# Fitting an antibody to a helical face of a Pseudomonas TetR regulator

The target is a TetR family transcriptional regulator from Pseudomonas, possibly just one domain of it. The site is almost entirely helical, with acidic side chains bordering hydrophobic patches and a lysine to one side.

Target sequence: MAFDRTQQLEQALLAVIAAATKMGVSSDALCAEAVGGLMADRNWQWSLSEHKHGAADEIEEALTKYLLAGVAKSPPTYRESPLL

Starting antibody Fv: VH: DVQLQESGPSLVKPSQTLSLTCSVTGDSVTSGLWSWIRKFPGNRLEYMGYVLNSGNTYYNPSLKSRISITRDTSKNQYYLDLNSVTTEDTATYYCANGKGSYWGQGTLVTVSA VL: DIVLTQSPATLSVTPGNSVSLSCRASQSVYIFLHWYQQKSHESPRLLIKYASARYSGIPSRFSGSGSGTDFTLSINSVETEDFGMYFCQQSLYPPFTFGGGTKLEIK

Predicted complex (target, then binder):
């Protein structure tokens, strides 16, 4: 998978979380429900049990980034990484 | 498999800067969250901070402006700088991935005159 | 900060018996509560993620339960290799925090 696709999927996940919050759904409750469903092997037709841990981890990481954006109003950017 | 390894001095004098390196193999430091965690004498663990895939950082407020986490993507390493250390910063320092599934071996750093 | 209170601080057990370790959060962390084991001179080892999901390679004698503020790690039929420190950790609200630990020791 190309690096751009990984970035696109992450940004898509963050956008869905942000949109849900704007619609009145708590981001932590949303992500807890999603992770809980993955861990319980809920029959969502498209979910695969072999990917549940990895998918749950991506949701948790996205939630962390989402919440940090709300908490870190002036984050230090010393020695900024050349990610882009 | 992902492997992390801390390196740096084992002894630092008070008021100096503690500087550590985490070398990562098997995954990219530009992927996900990368953390520094320390364990004090008496088994208390503290999450010190993270660097995100964007390069942005989050620091535990308990460390305020003393902490800096940076990375070098070309070397696949990330770093901890802790300024103005005191004997209370004596701890075993770990680097870990954000998922908590991979940890370095830990390095004991003693702060004493 | 979210405070995680682990009890008991020390738990003495004869190998073969079962134990339960408690972790209580100062406010709800939903299922974003994880359990680690740390033996002497080793790095922490992830046992349970998301309150109840065993991590890859973790023996089935380890199980986790709870949500919200009250969490339990259960070890059925403790083996001699299980002695050491156990920590809970929350990953919902920064800064992420650990509990004070429970020491599991031979009786």
């Amino acid at each position: 998978m190309a690096f751009d696709r990984t970035q696109q999927l992450e940004q898509a996940l963050l956008a869905v979380i942000a949109a849900a919050t704007k619609m009145g759904v708590s981001s932590d409750a949303l992500c807890a429900e999603a992770v809980g469903g993955l861990m319980a092997d809920r029959n969502w037709q498209w979910s695969l049990s072999e990917h549940k841990h990895g998918a749950a981890d991506e949701i948790e990481e996205a939630l962390t980034k989402y919440l940090l954006a709300g908490v870190a109003k002036s984050p230090p950017t010393y020695r900024e990484s050349p990610l882009l | 498999d992902v492997q992390l390894q801390e390196s740096g001095p084992s002894l630092v004098k008070p008021s100096q800067t503690l500087s550590l390196t985490c070398s990562v193999t098997g995954d990219s430091v530009t992927s996900g969250l990368w953390s520094w965690i320390r364990k004090f004498p008496g088994n208390r663990l503290e999450y010190m901070g993270y660097v995100l895939n964007s390069g942005n950082t989050y620091y535990n407020p308990s460390l305020k402006s003393r902490i800096s986490i940076t990375r070098d993507t070309s070397k696949n390493q990330y770093y901890l700088d802790l300024n103005s250390v005191t004997t209370e910063d004596t701890a075993t320092y770990y680097c870990a991935n954000g998922k908590g599934s991979y940890w370095g071996q830990g390095t004991l750093v003693t702060v004493s005159a | 900060d979210i405070v995680l209170t682990q009890s008991p601080a020390t738990l003495s057990v004869t190998p073969g018996n079962s134990v339960s370790l408690s972790c209580r959060a100062s406010q709800s962390v939903y299922i974003f509560l994880h359990w680690y084991q740390q033996k002497s001179h080793e790095s922490p080892r992830l046992l349970i993620k998301y309150a109840s999901a065993r991590y890859s390679g973790i023996p089935s004698r380890f199980s986790g339960s709870g949500s919200g503020t009250d969490f339990t790690l259960s070890i059925n039929s403790v083996e001699t290799e299980d002695f050491g420190m156990y920590f809970c950790q929350q990953s919902l609200y920064p800064p992420f925090t650990f509990g004070g630990g429970t020491k599991l020791e031979i009786k």

Every structure and every effect on binding described here is a computational judgment of a predicted interface, not a measurement. Numbering runs sequentially along each chain. Antibody residues are labelled heavy or light, and all others belong to the target.

Initially, the light chain covers Ala32, Val35, Met39 and Leu63 and hydrogen bonds to Asp28, Asp57 and Glu60, while the heavy chain lies across Glu61, Thr64, Lys65 and Leu68. Each design is compared with the parent sequence, the best one so far.

## Light Phe32→Val and light Arg54→Gln

This design is predicted to bind far worse, and no reliable binding arrangement emerges. In the parent sequence, light Phe32 in CDR-L1 rests against Cys31, Ala32, Val35, Glu60 and Leu63, whereas light Arg54 in CDR-L2 only grazes His53. Losing the ring is the likelier cause, though the swaps are not separated.

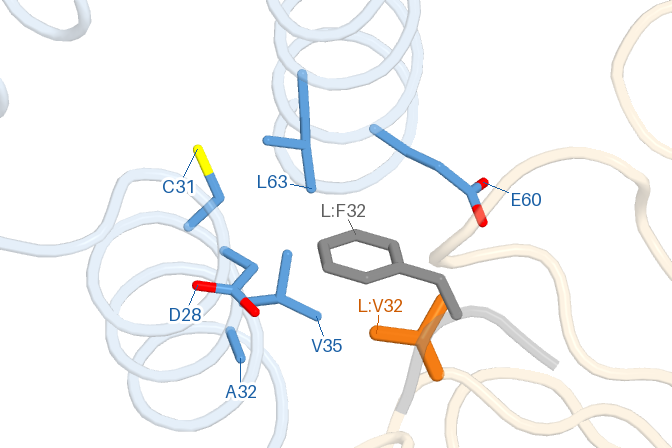
Light Phe32→Val near Cys31, Val35 and Leu63, with the old side chain gray, the new one orange and target residues blue. Throughout, dashed lines are the polar contacts of just the one model drawn; some don't hold up in repeat predictions, and the text doesn't count them.

## Light Tyr30→Leu and light Tyr93→Arg

Together these swaps are predicted to stabilize the complex, and both are kept. In CDR-L3, light Arg93 replaces a hydrogen bond to Asp28 with a salt bridge and also lies against Leu67. Light Leu30 in CDR-L1 retains Asp28 and Ala32 but loses Ala29, so the arginine plausibly supplies the gain.

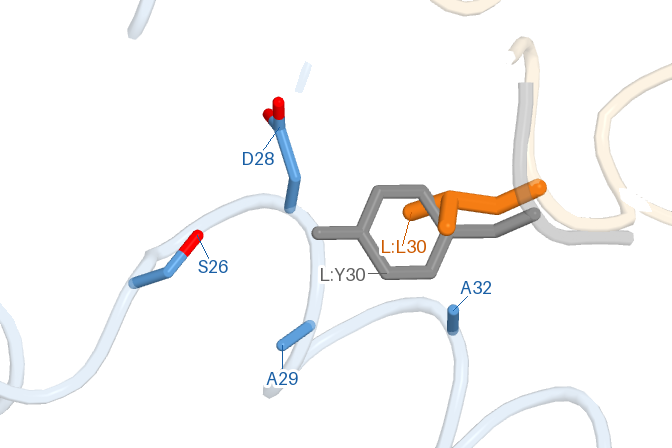
Light Tyr30→Leu beside Asp28, Ala29 and Ala32.

## Heavy Asn53→Asp and light Leu30→Gly

The pair is predicted to bind worse and is dropped. Heavy Asn53 in CDR-H2 hydrogen bonds to Glu10. Aspartate gains a salt bridge with Lys65 but brings negative charge close to Glu10 and Glu61. Glycine, meanwhile, gives up light Leu30's contacts with Asp28 and Ala32. Either could hurt.

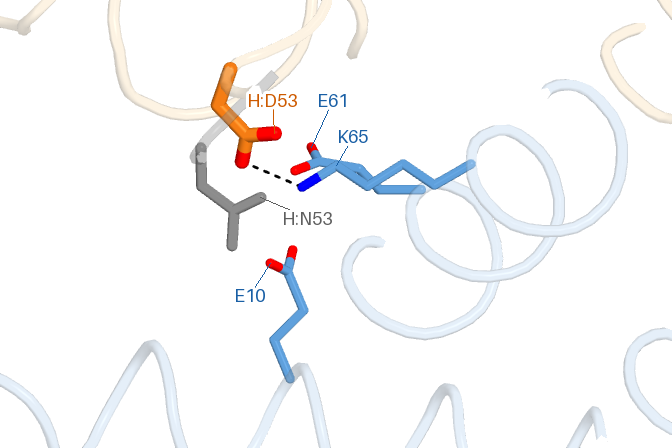
Heavy Asn53→Asp among Glu10, Glu61 and Lys65.

## Heavy Ser54→Asp and heavy Lys99→Arg

This design is predicted to bind better and becomes the parent sequence. In CDR-H2, heavy Ser54 has no lasting contact, but aspartate there pairs with Lys65. In CDR-H3, heavy Arg99 keeps the lysine's salt bridges to Glu58 and Glu61 and adds Asp57, as suits a group that spreads its charge broadly. Both may contribute.

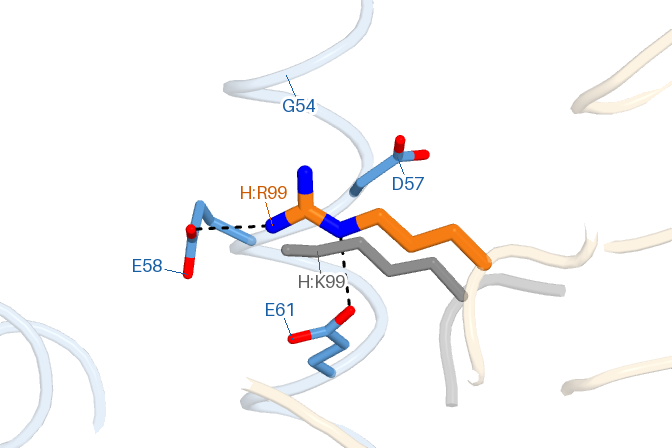
Heavy Lys99→Arg facing Asp57, Glu58 and Glu61.

## Heavy Asp54→Glu and light Phe32→Ile

These swaps are predicted to destabilize the complex greatly, and neither is kept. The longer heavy Glu54 loses the Lys65 salt bridge and approaches the like-charged Glu10. Light Ile32 touches only Glu60, giving up Cys31, Ala32 and Leu63. Preserving charge or hydrophobicity seems insufficient when reach and shape change.

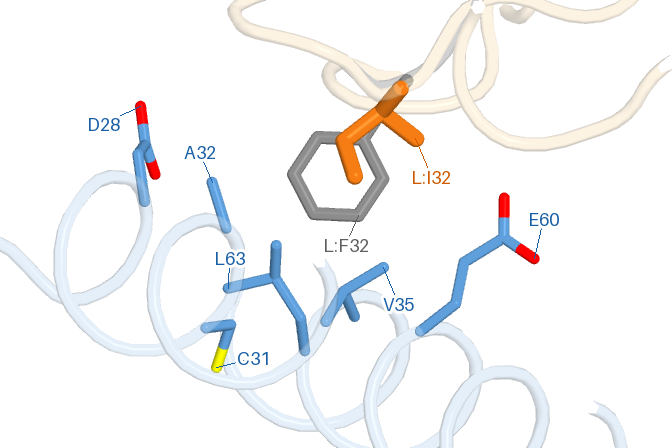
Light Phe32→Ile near Cys31, Ala32, Glu60 and Leu63.

## Heavy Asn53→Asp and light Leu30→Gly, with heavy Asp54 present

On the updated parent sequence, this pair is predicted to bind far worse and is discarded. Heavy Asp53 trades hydrogen bonds with Glu10 and Lys65 for a Lys65 salt bridge and an unfavorable approach to Glu10. Heavy Asp54 loses its own bridge, suggesting that the adjacent acids compete for the lysine. Light Gly30 merely brushes Ala32.

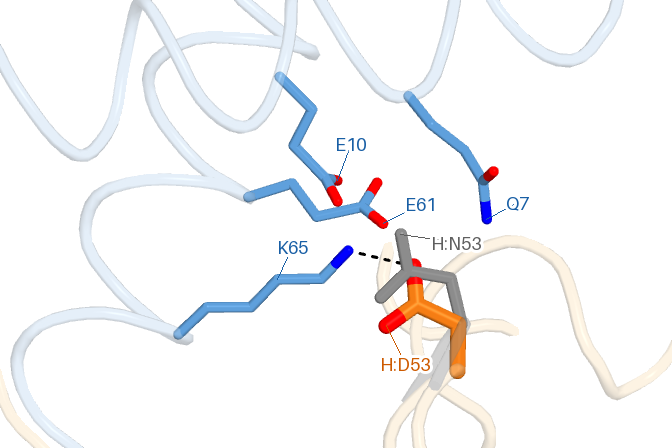
Heavy Asn53→Asp near Gln7, Glu10, Glu61 and Lys65.

## Heavy Gly32→Pro and light Tyr50→Met

Predicted binding is far worse, with no dependable placement of the antibody, so the parent sequence stands. Light Tyr50 in CDR-L2 covers Val35, Met39 and Ala56 while hydrogen bonding to Asp57, Glu60 and the backbone of Ala56 and Asp57. Methionine lacks both ring and hydroxyl. Heavy Gly32 hardly meets Glu61, but proline could distort CDR-H1.

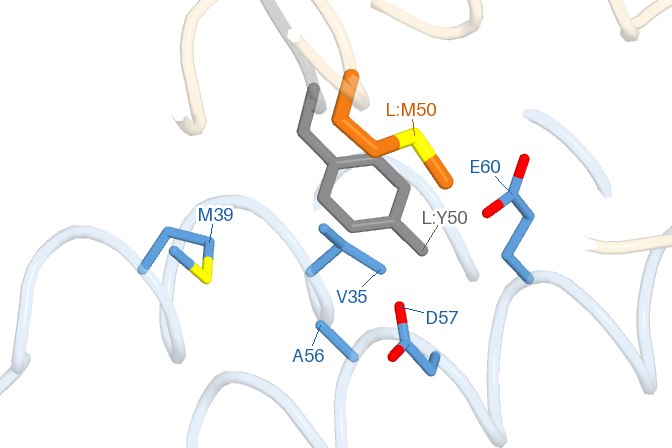
Light Tyr50→Met near Val35, Met39, Asp57 and Glu60.

## Heavy Leu33→Phe and light Leu30→Tyr

This combination is predicted to stabilize the complex and is carried forward. In CDR-H1, heavy Phe33 extends the leucine's contact with Glu61 to Thr64. Light Tyr30, the starting residue, recovers Ala29. Broad rings probably cover these helical surfaces more fully than leucine does.

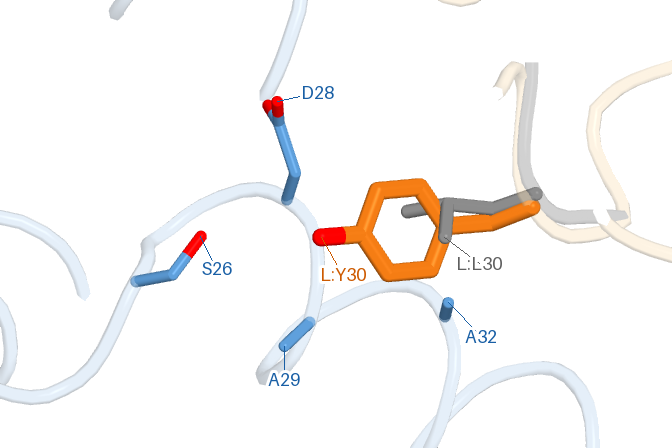
Light Leu30→Tyr beside Asp28, Ala29 and Ala32.

## Heavy Arg99→Tyr and light Pro94→Gln

The design is predicted to bind far worse and is set aside. Heavy Tyr99 touches Asp57 and hydrogen bonds to Glu61, but the arginine's salt bridges are gone. In CDR-L3, light Gln94 only skims Leu68, where proline sat snugly. Heavy Phe33 and light Phe96 also lose Thr64, suggesting wider loosening.

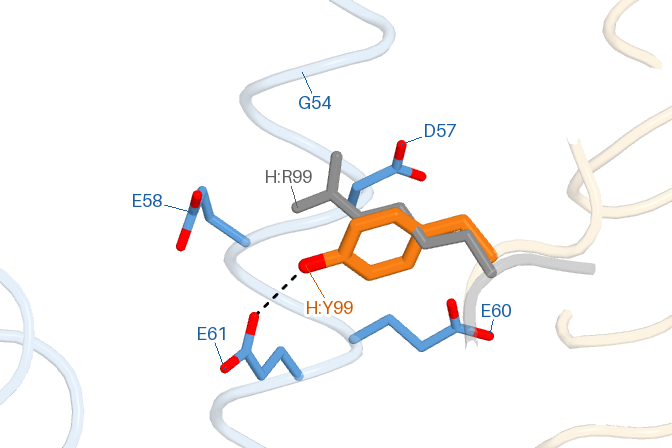
Heavy Arg99→Tyr facing Asp57, Glu58 and Glu61.

## Heavy Arg99→Ala and light Pro94→Phe

These swaps are predicted to destabilize the complex and are not retained. Heavy Ala99 has neither the length nor the charge to engage the acidic cluster. Light Phe94 scarcely meets Leu68 despite its size, so proline's compact shape may matter more than hydrophobic bulk.

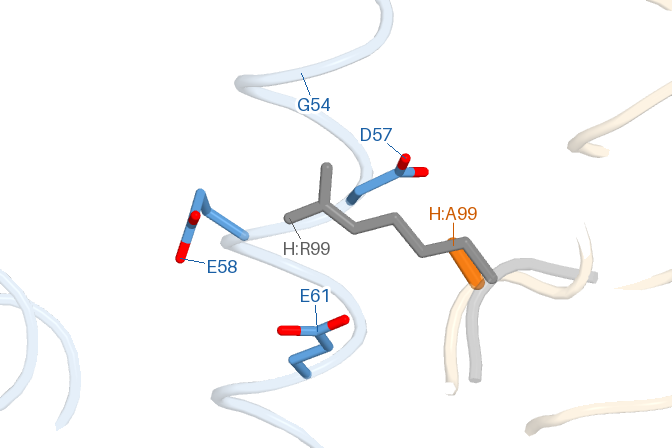
Heavy Arg99→Ala near Asp57, Glu58 and Glu61.

## Light Lys49→Asn and light Tyr50→Asn

The pair is predicted to bind far worse, leaving the parent sequence in place. Light Lys49, a framework residue, exchanges salt bridges with Asp57 and Glu60 for a hydrogen bond to His53. Light Asn50 still reaches Val35 and Glu60 but loses Met39, Ala56 and Asp57. Small amides apparently cannot replace the charge and the ring together.

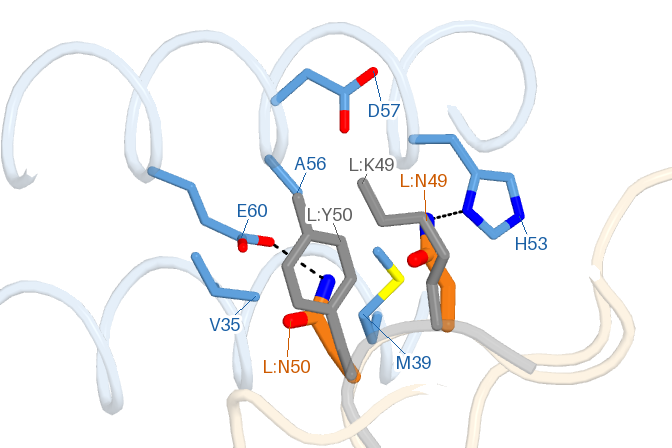
Light Lys49→Asn and light Tyr50→Asn near Met39, His53, Asp57 and Glu60.

## Heavy Leu52→Asp and heavy Gly98→Arg

This design is predicted to bind better, and both swaps join the parent sequence. Heavy Asp52 in CDR-H2 gives up Leu68 but forms a salt bridge with Lys65. In CDR-H3, where glycine made no lasting contact, heavy Arg98 lies along Glu60 and Glu61, pairs with Glu60 and hydrogen bonds to Thr64. These gains appear to outweigh some lost packing nearby and heavy Asp54's new proximity to Glu10.

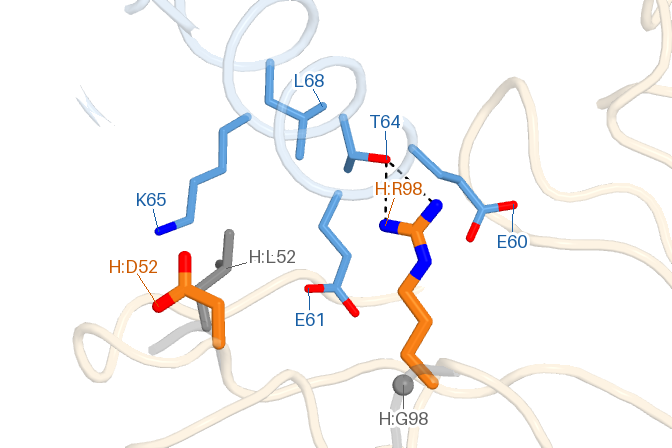
Heavy Gly98→Arg and heavy Leu52→Asp near Glu60, Glu61, Thr64 and Lys65.

## Heavy Arg99→Tyr and light Tyr30→Leu

Here the antibody is predicted to bind worse, and the swaps are dropped. Heavy Tyr99 again offers a hydrogen bond to Glu61 in place of salt bridges across the cluster, and light Leu30 loses Ala29. Heavy Arg98 does not seem to make its neighbor dispensable, although the leucine may share the blame.

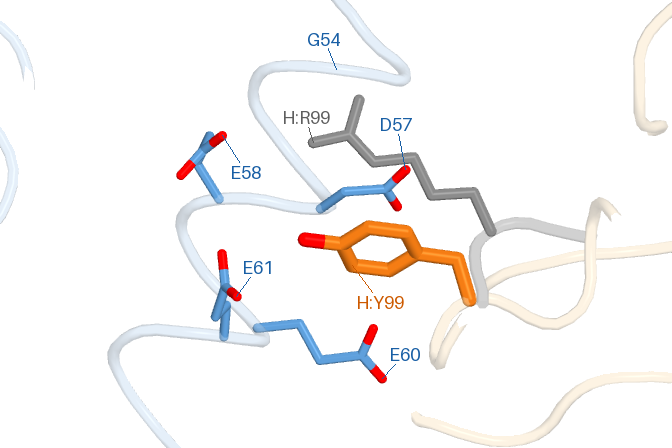
Heavy Arg99→Tyr beside Asp57, Glu58 and Glu61.

## Light Phe32→Lys and light Tyr50→Trp

A large destabilization is predicted, so neither swap stays. Light Lys32 makes only glancing contact with Cys31, Glu60 and Leu63, forming no salt bridge. Light Trp50 still covers Val35 and Met39 but loses the hydrogen bonds to Ala56 and Asp57. The antibody shifts, and light His34 loses its bond to Glu60, suggesting a poor fit.

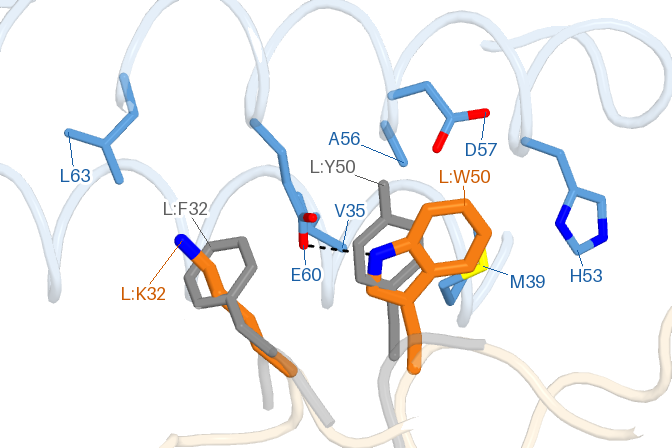
Light Phe32→Lys and light Tyr50→Trp near Val35, Met39, Glu60 and Leu63.

## Heavy Tyr50→Val and light Arg54→Glu

This design is predicted to bind about as well as the parent sequence, which is retained. In CDR-H2, heavy Val50 loses the tyrosine's contact with Thr64, though light Phe96 picks up that residue. Light Glu54 gains a backbone hydrogen bond to His53. Both positions may be tolerant, or their effects may cancel.

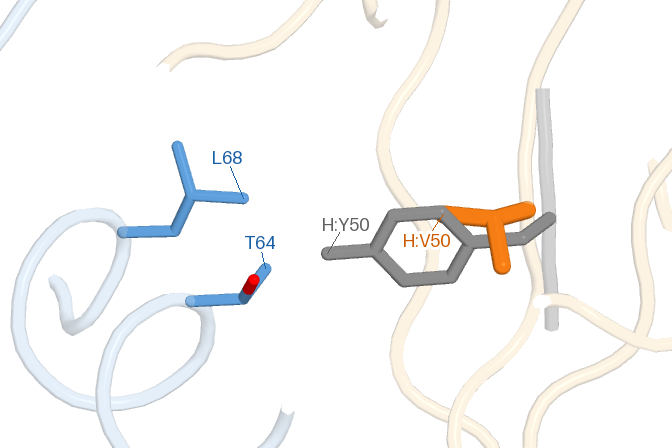
Heavy Tyr50→Val near Thr64 and Leu68.

## Light Pro94→Asp and light Phe96→Glu

These CDR-L3 swaps are predicted to destabilize the complex and are discarded. Light Asp94 loses proline's close fit against Leu68, and light Glu96 lacks even the ring's faint contact with Thr64. Heavy Arg98 also loses packing against Glu60 and Glu61. Acids probably suit this uncharged patch poorly.

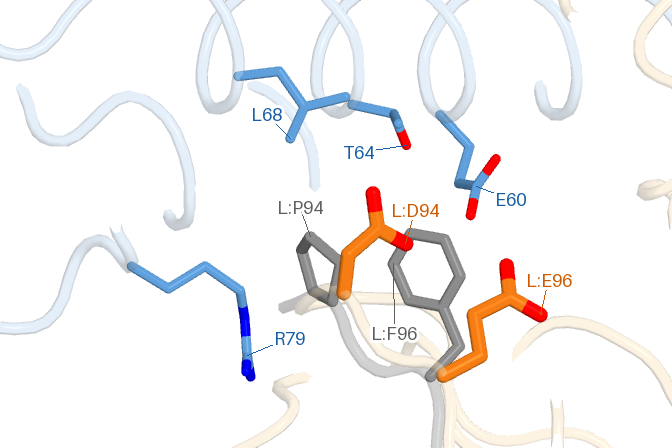
Light Pro94→Asp and light Phe96→Glu near Glu60, Thr64 and Leu68.

## Light Phe32→Gly and light Arg93→Val

The pair is predicted to bind far worse and is not kept. Light Gly32 leaves only a trace of contact with Glu60 where the ring covered a hydrophobic patch. Light Val93 loses both the Asp28 salt bridge and Leu67. Either loss could be costly.

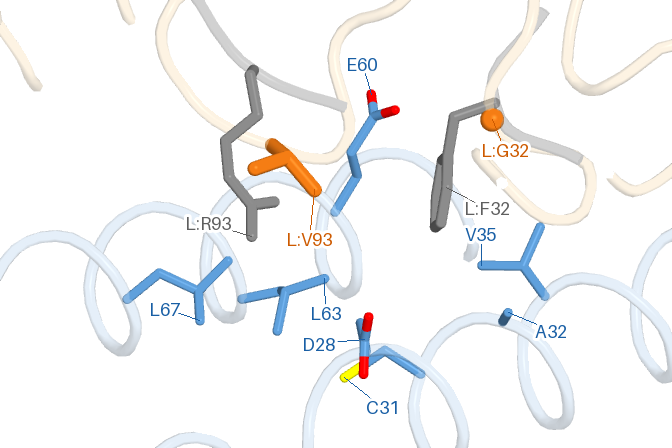
Light Phe32→Gly and light Arg93→Val near Asp28, Val35, Leu63 and Leu67.

## What this target wants from a binder

The best design carries heavy Leu33→Phe, Leu52→Asp, Ser54→Asp, Gly98→Arg and Lys99→Arg, plus light Tyr93→Arg. It is predicted to bind far better than the starting antibody, with a confidently modelled interface.

Final sequence: VH: DVQLQESGPSLVKPSQTLSLTCSVTGDSVTSGFWSWIRKFPGNRLEYMGYVDNDGNTYYNPSLKSRISITRDTSKNQYYLDLNSVTTEDTATYYCANRRGSYWGQGTLVTVSA VL: DIVLTQSPATLSVTPGNSVSLSCRASQSVYIFLHWYQQKSHESPRLLIKYASARYSGIPSRFSGSGSGTDFTLSINSVETEDFGMYFCQQSLRPPFTFGGGTKLEIK

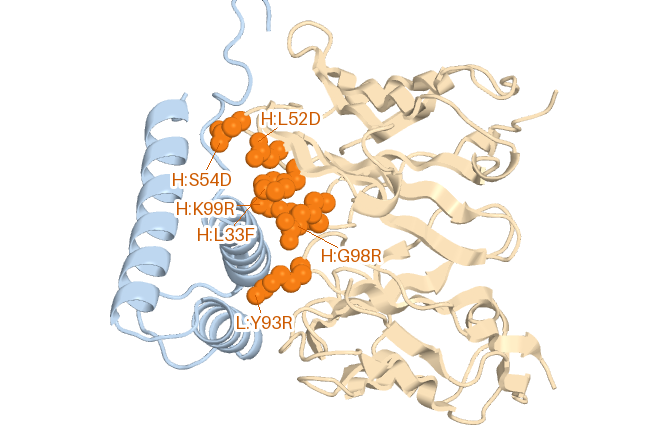
The final complex, with the target pale blue, the antibody pale orange and side chains that differ from the start as orange spheres.

Because the swaps come in pairs, individual roles remain inferences. The predictions favor an aromatic core, with light Phe32 over Cys31, Val35 and Leu63, and light Tyr50 combining packing on Val35 and Met39 with hydrogen bonds around Asp57. Every design replacing either is predicted to bind far worse. Rings at light 30 and heavy 33 extend the coverage, and light Pro94 fits against Leu68.

Around that core, the predictions favor matched charges: arginines at heavy 98 and 99 for Asp57, Glu58, Glu60 and Glu61, light Lys49 for Asp57, and light Arg93 for Asp28. Lys65 is best met by aspartates at heavy 52 and 54, with neutral heavy Asn53 between them.

They disfavor further acid toward Glu10, acids at light 94 and 96, removing the charge at heavy 99, and trading the core rings for side chains of another shape.